Nanobody substitutions against a stress-response A/B barrel protein

The starting design is a 122-residue nanobody (VHH) that sits on a mostly helical surface of its target, a stress-response A/B barrel domain-containing protein from Gammaproteobacteria. All structures and binding effects described here are computed rather than measured.

Target sequence: MLGKNNLIAHQVFFTFKDGINWDSEKAILAEKVTLNHINEISEIKGWFCGRSTVDRKQSVDFSLIGYFESYEDLNIYINHADHVKGAVLWKEISTWTVSDIIIDKNKLINFAQLIGK

Starting nanobody: QVQLQESGGGLVQPGGSLRLSCAASGYTSGDQLMNWVRQAPGEGREWVSGINRSDGTTYYADSVKGRFTIARDNVKNTLYLLMDSLKSDDTAVYYCARFTSEDDWSGFRLYWGQGTQVTVSS

This is the structural model for those sequences.
Amino acid sequence: MLGKNNLIAHQVFFTFKDGINWDSEKAILAEKVTLNHINEISEIKGWFCGRSTVDRKQSVDFSLIGYFESYEDLNIYINHADHVKGAVLWKEISTWTVSDIIIDKNKLINFAQLIGK
Amino acid sequence: QVQLQESGGGLVQPGGSLRLSCAASGYTSGDQLMNWVRQAPGEGREWVSGINRSDGTTYYADSVKGRFTIARDNVKNTLYLLMDSLKSDDTAVYYCARFTSEDDWSGFRLYWGQGTQVTVSS
């Protein structure tokens, strides 16, 4: 059970399979479906997704961070039809790794300050 | 351990109907959505439809909405896909699929049955 000031930051890092890139229709569709999860899945309390801007040996192609108030809510998201729709698309074009961490709301960095630099 | 077995596929003419079945066992409290997914020849897998186990809410891909109906029988633990107004584009292997989390929340797994072939031929 999470403390009242804690969130789960659900982080997923996608690497394209050979022959897949951002010219691929399936990659663009997977991106579109994933970007829209915030609009369909009420348990998501924060959502950031994007294409990698670096191309290094250890870089990935796409990543997301979703914020959830409980493990119950995270489980609802994982099993949500909109998420499964996206997951099926990503399974065909990529592999991925997951890192879920617990964060303290009181220490959350203000993203408006980051953008203003 | 979840066991999934699809049946009910076959050869049908355009405009025809089929009912697919999926016998499922071993669901846990973390398994909230029951799904159909299909794979056409030479293509990737496409999510088709889902139904929430607890409240029965149904979901459909745009390509099948209005033509396909997902249903379940909780007593028999069976998932159905009623397919009407079939088109050649519906030709695919159809899978029932399950999406579940690991106990420690470090990952999740996607399970498929063996699939059942649907062929719409004109």
């Amino acid at each position: 059970m999470l403390g009242k000031n804690n969130l789960i930051a659900h982080q997923v890092f996608f690497t394209f399979k050979d022959g897949i890139n951002w010219d691929s229709e399936k990659a663009i569709l997977a991106e579109k479906v994933t970007l829209n999860h915030i609009n369909e899945i009420s348990e998501i309390k924060g959502w950031f997704c994007g294409r990698s801007t670096v191309d290094r040996k250890q870089s990935v192609d796409f990543s997301l961070i979703g914020y959830f108030e409980s493990y119950e809510d995270l489980n609802i998201y994982i099993n949500h039809a909109d998420h499964v729709k996206g997951a099926v698309l990503w399974k065909e074009i990529s592999t991925w790794t997951v890192s879920d961490i617990i964060i303290d709301k009181n220490k959350l960095i203000n993203f408006a300050q980051l953008i203003g630099k | 351990q979840v066991q999934l077995q699809e049946s009910g596929g076959g050869l049908v003419q355009p405009g025809g109907s089929l009912r697919l079945s999926c016998a499922a066992s071993g669901y846990t409290s973390g398994d909230q959505l029951m799904n159909w997914v299909r794979q056409a020849p030479g293509e990737g897998r496409e999510w088709v439809s889902g139904i929430n186990r607890s409240d029965g809410t149904t979901y459909y891909a745009d390509s099948v909405k209005g033509r396909f109906t997902i249903a379940r029988d909780n007593v028999k633990n069976t998932l159905y896909l009623l397919m009407d107004s079939l088109k050649s584009d519906d030709t695919a292997v159809y899978y029932c699929a399950r999406f579940t989390s690991e106990d420690d929340w470090s990952g999740f797994r996607l399970y498929w049955g063996q699939g059942t072939q649907v062929t719409v031929s004109s």

Numbering runs sequentially along each chain and follows no antibody scheme. In the binder's CDR1, Q32 rests against target N79, and L33 covers target N79, A81 and V84. Y59 in CDR2 also meets target A81. From the framework, V37 touches target V88, W47 lies against target A81 and K85, and R45 forms a salt bridge with target E92. In CDR3, F99 contacts target V84, S101 hydrogen-bonds to target N75, and F108 leans on target I78 and W96.

Every substitution is in the binder. Each mutant is built from and compared with the reference, meaning the best design so far.

1. N35Y in CDR1 and S101N in CDR3, written from here on as N35->Y and S101->N, together give a large predicted loss. In the reference, N35 grazes target V84 and S101 has its hydrogen bond to target N75. The mutant cannot be placed reliably on the target, so its contacts are unknown, and this pair alone cannot show which substitution is responsible.

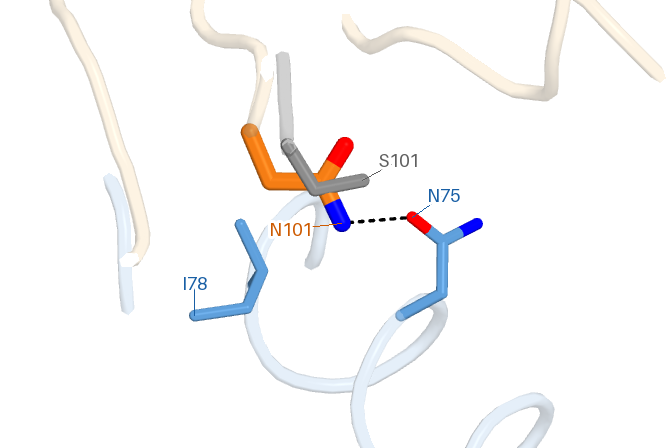
S101->N near target N75 and I78, with the old side chain in gray, the new one in orange and target residues in blue. Here and below, any dashes link polar atoms that lie close in one sampled model; the text follows the consensus of the predictions, so the two can differ.

2. Q32->N in CDR1 is predicted to impair binding. Asparagine keeps the amide but is a methylene shorter, so it may fall short of target N79, where the glutamine rests. With no dependable pose for the mutant, that remains a guess.

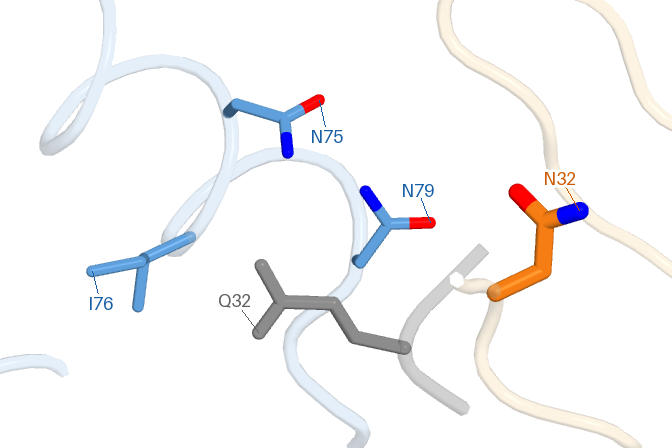
Q32->N beside target N75, I76 and N79.

3. R109->D in CDR3 comes out far ahead in the prediction. Arginine has no stable partner, whereas aspartate forms a salt bridge with target K91. Neighboring binder F108 gains packing against target H10 and V98 and a backbone hydrogen bond to target W96, although S101 loses its bond to target N75. Replacing a positive charge near the lysine with a negative one plausibly settles the loop against the target's strands. This mutant becomes the reference.

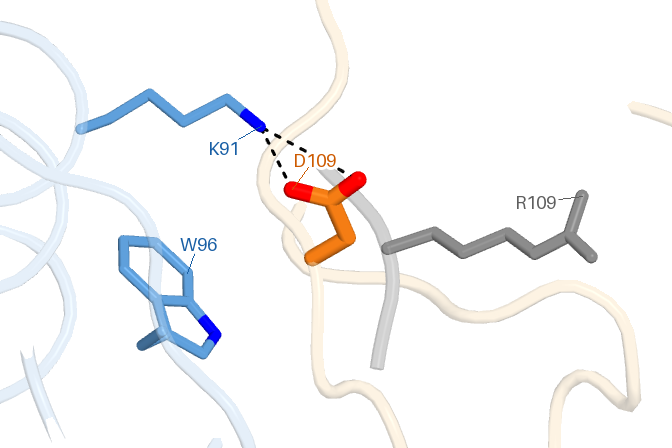
R109->D with target K91 and W96.

4. G107->N in CDR3 is predicted to be neutral. Glycine only brushes target I78, and asparagine makes no lasting contact, so the added side chain seems to be tolerated without contributing. The reference keeps G107.

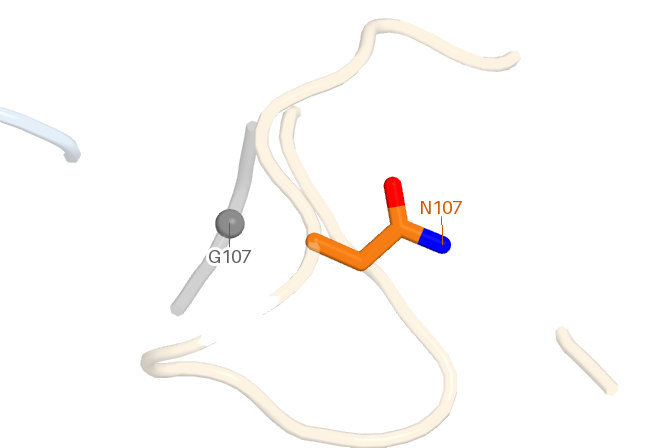
G107->N, with the old binder superimposed on the new pose and no target residue near enough to draw.

5. N35->T makes a poorer predicted binder. Both side chains just skim target V84, so the contacts do not explain the loss. A beta-branched residue may fit this end of CDR1 less well.

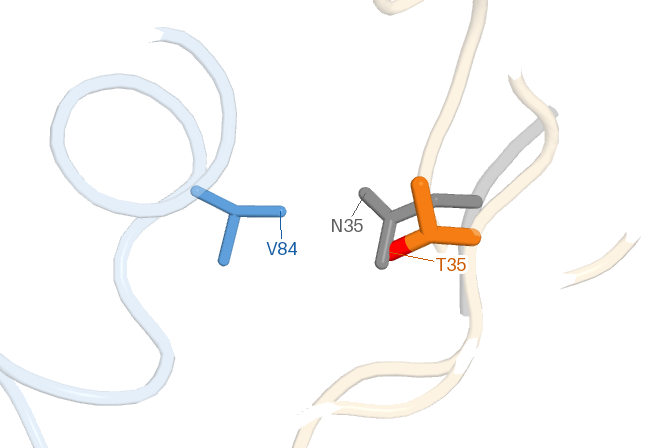
N35->T next to target V84.

6. L110->V in CDR3 is predicted to be strongly deleterious. Leucine sits against target V88, while the shorter valine only grazes target K91. Binder F99 also loses target H83 and A87, and F108 loses target H10, although R45 gains packing against target E92. Leucine's reach and shape probably help seat the rest of CDR3.

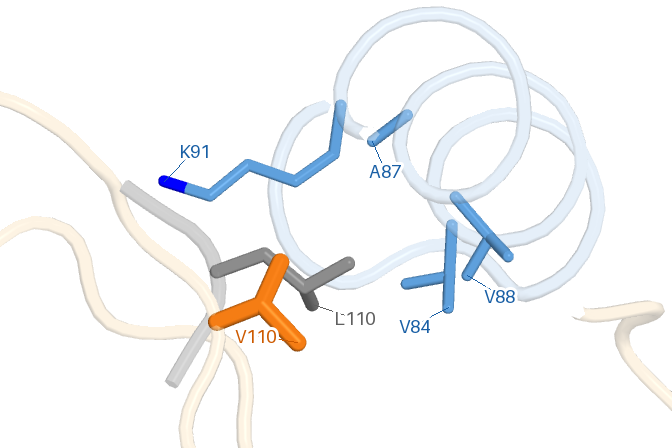
L110->V among target V84, A87, V88 and K91.

7. Y59->F in CDR2 comes out behind in the prediction. Only the hydroxyl is removed, and the ring lies against target A81 either way. The contacts offer no reason for the difference.

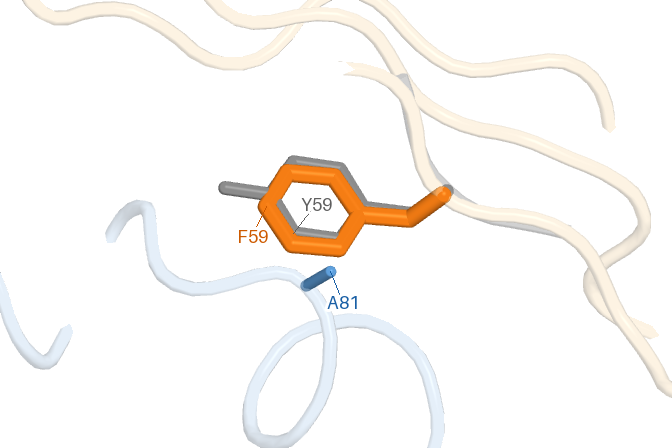
Y59->F beside target A81.

8. Combining L33->N in CDR1 with D109->Y in CDR3 is predicted to impair binding severely. The polar N33 keeps target N79 but gives up the nonpolar A81 and V84, and Y109 cannot replace the salt bridge to target K91. The pose shifts, with binder N35 settling against target V84 and F108 losing target H10, V98 and the backbone bond to W96. Either substitution could account for much of the loss.

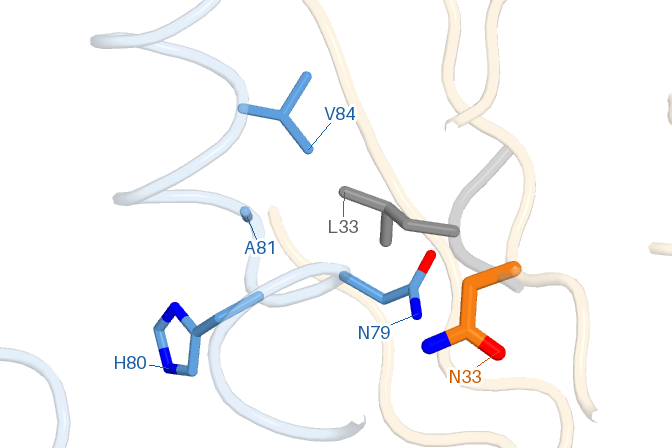
L33->N with target N79, H80, A81 and V84.

9. L110->I gives a predicted loss. Isoleucine itself is well engaged, touching target A87, V88 and K91. However, binder F99 loses target I78, and F108 loses target H10 and its backbone bond to target W96. As with valine, branching close to the backbone may disturb how the nearby aromatic residues sit.

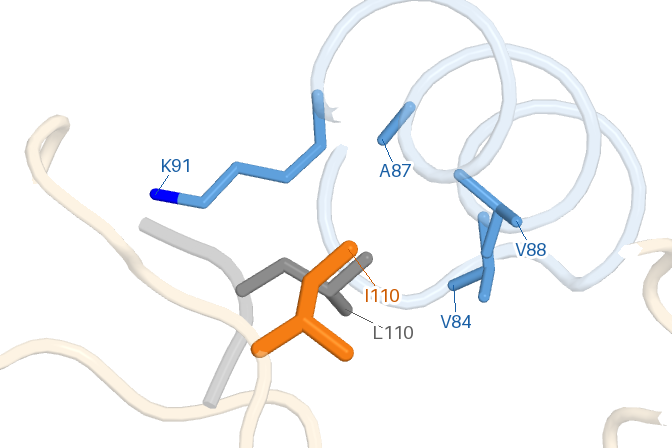
L110->I among target V84, A87, V88 and K91.

10. L33->Y together with D109->T makes a far poorer predicted binder. A bulky ring replaces the leucine covering target N79, A81 and V84, and threonine lacks the charge that pairs with target K91. No trustworthy pose emerges, so crowding and the missing charge are both possible causes and cannot be separated.

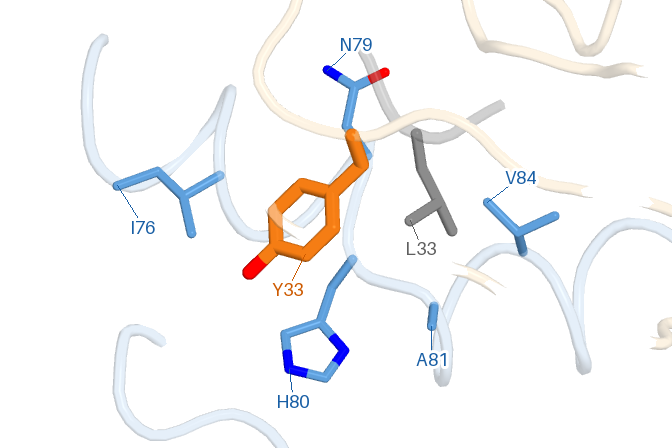
L33->Y near target I76, N79, H80, A81 and V84.

11. N35->Y alone is predicted to be strongly deleterious. The asparagine lightly touches target V84, and with tyrosine the binder has no reliable placement, perhaps because there is no room for a ring. This substitution could be enough to explain the first mutant, though the effect of S101->N stays unknown.

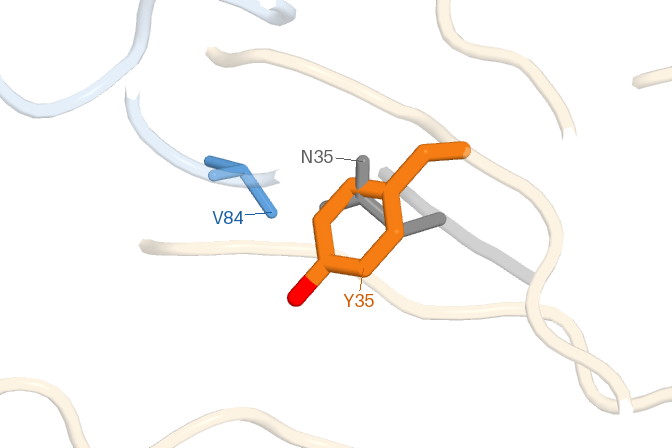
N35->Y next to target V84.

12. D109->W comes out far behind in the prediction. The salt bridge to target K91 disappears, and tryptophan finds no stable contact of its own. Binder L110 picks up packing against that lysine, but F108 loses target H10, I78 and the backbone bond to W96. This single substitution supports the inference that aspartate helps hold the loop in a way that bulk cannot.

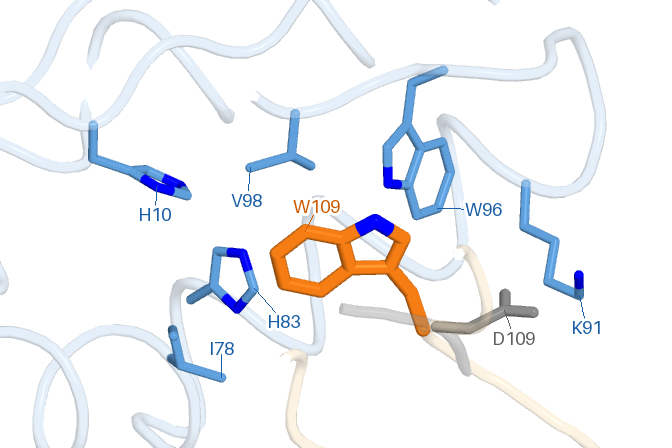
D109->W with target H10, I78, H83, K91, W96 and V98.

13. D31->Y in CDR1 is predicted to improve binding. Aspartate only brushes target N79, whereas tyrosine lies against target E72 and I76. The ring probably helps by covering the isoleucine, and removing a negative charge near the glutamate may help too. Y31 joins D109 in the reference.

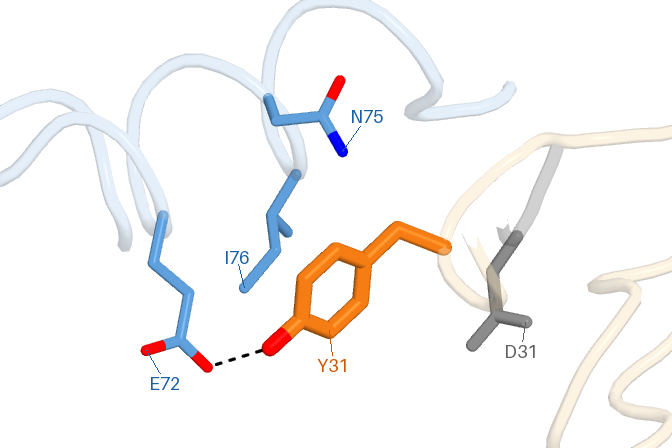
D31->Y beside target E72, N75 and I76.

14. Q32->H in CDR1 plus F108->H in CDR3 is predicted to be deleterious. Position 32 only skims target N79, before and after. F108 contacts target H10, I78, W96 and V98 and makes the backbone bond to W96, while the smaller, more polar H108 merely grazes that tryptophan. New framework contacts, a G44 backbone hydrogen bond to target E92 and W47 against target V88, do not compensate. The contacts point to position 108, but neither substitution is tested alone.

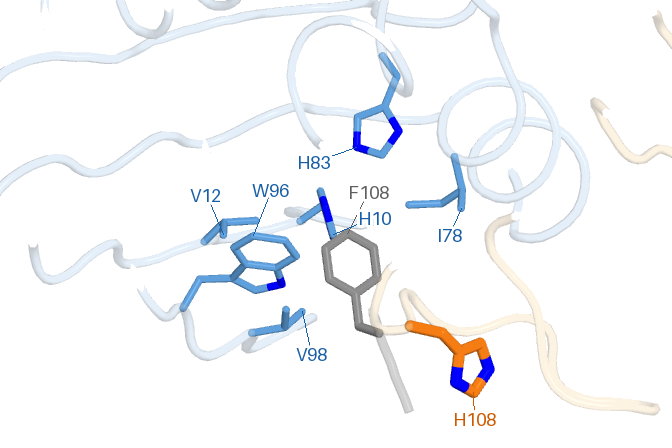
F108->H among target H10, V12, I78, H83, W96 and V98.

15. E102->V in CDR3 leaves predicted binding about the same. Glutamate lightly touches target L74 and I78, while valine rests against target L74 and N75 and adds a backbone hydrogen bond to the latter. Why the closer contact brings no gain is unclear. E102 stays.

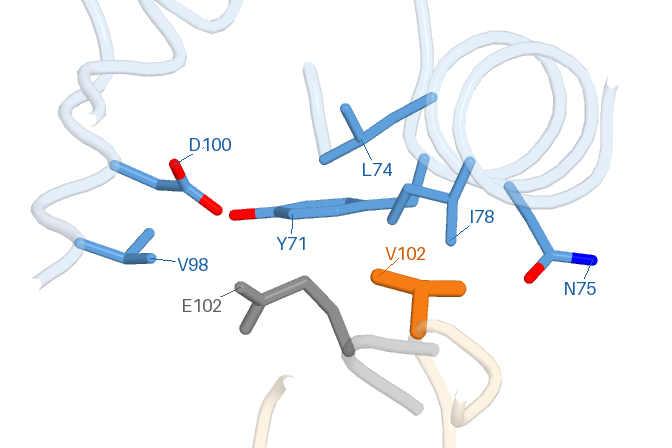
E102->V with target Y71, L74, N75, I78, V98 and D100.

16. M34->T in CDR1 with Y59->A in CDR2 yields a predicted gain. M34 has no stable target contact and T34 just reaches target N79, while A59 keeps only a light touch on target A81. The larger changes are elsewhere: binder N35, W47 and N52 gain packing against target V84, V88 and H80, respectively. L33 loses its packing with target N79 and A81, along with a backbone bond to N79. The smaller side chains may let this face of the nanobody settle differently, but the credit belongs to the pair. Both are carried forward.

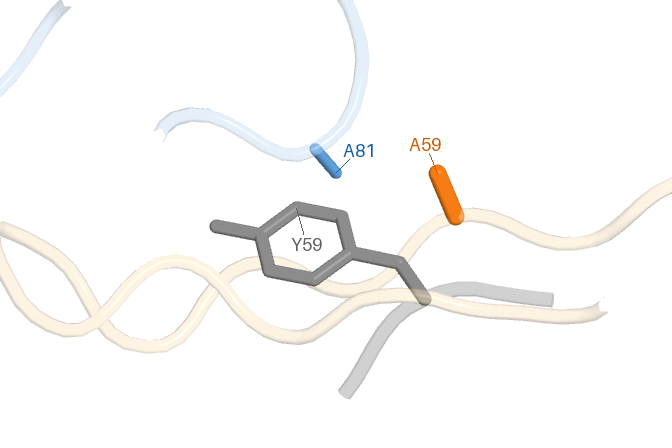
Y59->A beside target A81.

17. S54->E in CDR2 with L110->F in CDR3 is a poorer predicted binder. Serine and glutamate both contact target I76. Phenylalanine keeps the contacts that leucine now makes with target A87, V88 and K91 and adds target V84, but framework W112 loses target K91. The ring may crowd its neighbor, or the new charge may sit poorly by the isoleucine. Neither substitution is kept.

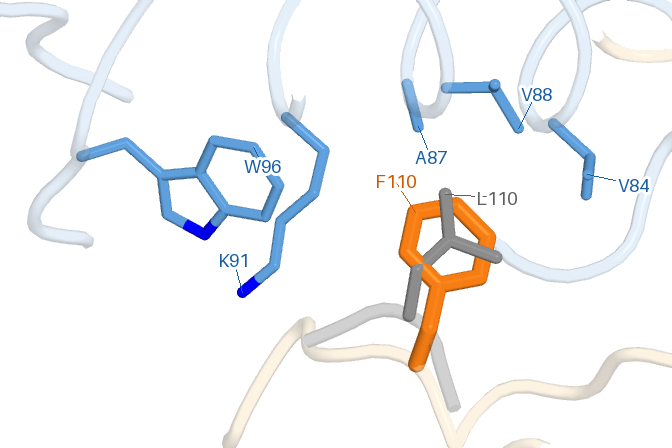
L110->F among target V84, A87, V88, K91 and W96.

The best design overall is mutant 16, carrying D31->Y, M34->T, Y59->A and R109->D. It is a far better predicted binder than the start, and its interface is modelled with confidence.

Final nanobody: QVQLQESGGGLVQPGGSLRLSCAASGYTSGYQLTNWVRQAPGEGREWVSGINRSDGTTAYADSVKGRFTIARDNVKNTLYLLMDSLKSDDTAVYYCARFTSEDDWSGFDLYWGQGTQVTVSS

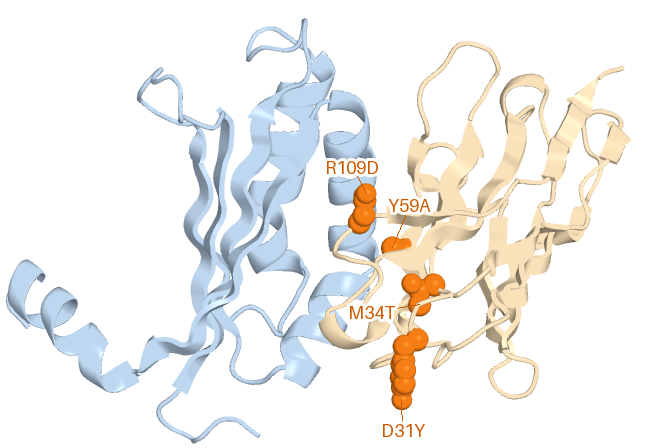
The final complex, with the target in pale blue, the binder in pale orange and the side chains that differ from the start as orange spheres.

Against this target, the predictions chiefly favor a CDR3 that combines a charge pair with well-fitted hydrophobic packing. Binder position 109 does best as aspartate, paired with target K91. F108 lies against strand residues H10 and V98 of the target and makes a backbone bond to its W96, while F99 contacts target I78, H83, A87 and W96. Leucine is the preferred residue at 110, covering target A87, V88 and K91, with binder W112 also against the lysine.

Around that core, the predictions favor asparagine at 35 against target V84, tyrosine over aspartate at 31, and the small T34 and A59 taken together. In the final model, binder W47 covers target V84, K85 and V88, and N52 hydrogen-bonds to target H80 and the backbone of A81. Binder S54 and E102 touch target I76 and Y71, respectively.

The predictions disfavor arginine or tryptophan at 109, beta-branched residues at 110, tyrosine or threonine at 35, and shortening Q32 to asparagine. Phenylalanine is also a poorer choice than tyrosine at 59. Replacing L33 or F108, or enlarging L110, looks risky, though that evidence comes only from double mutants. Extra contacts at a substituted position do not ensure a predicted gain, so check whether the binder's F99, F108 and salt bridge to target K91 stay in place.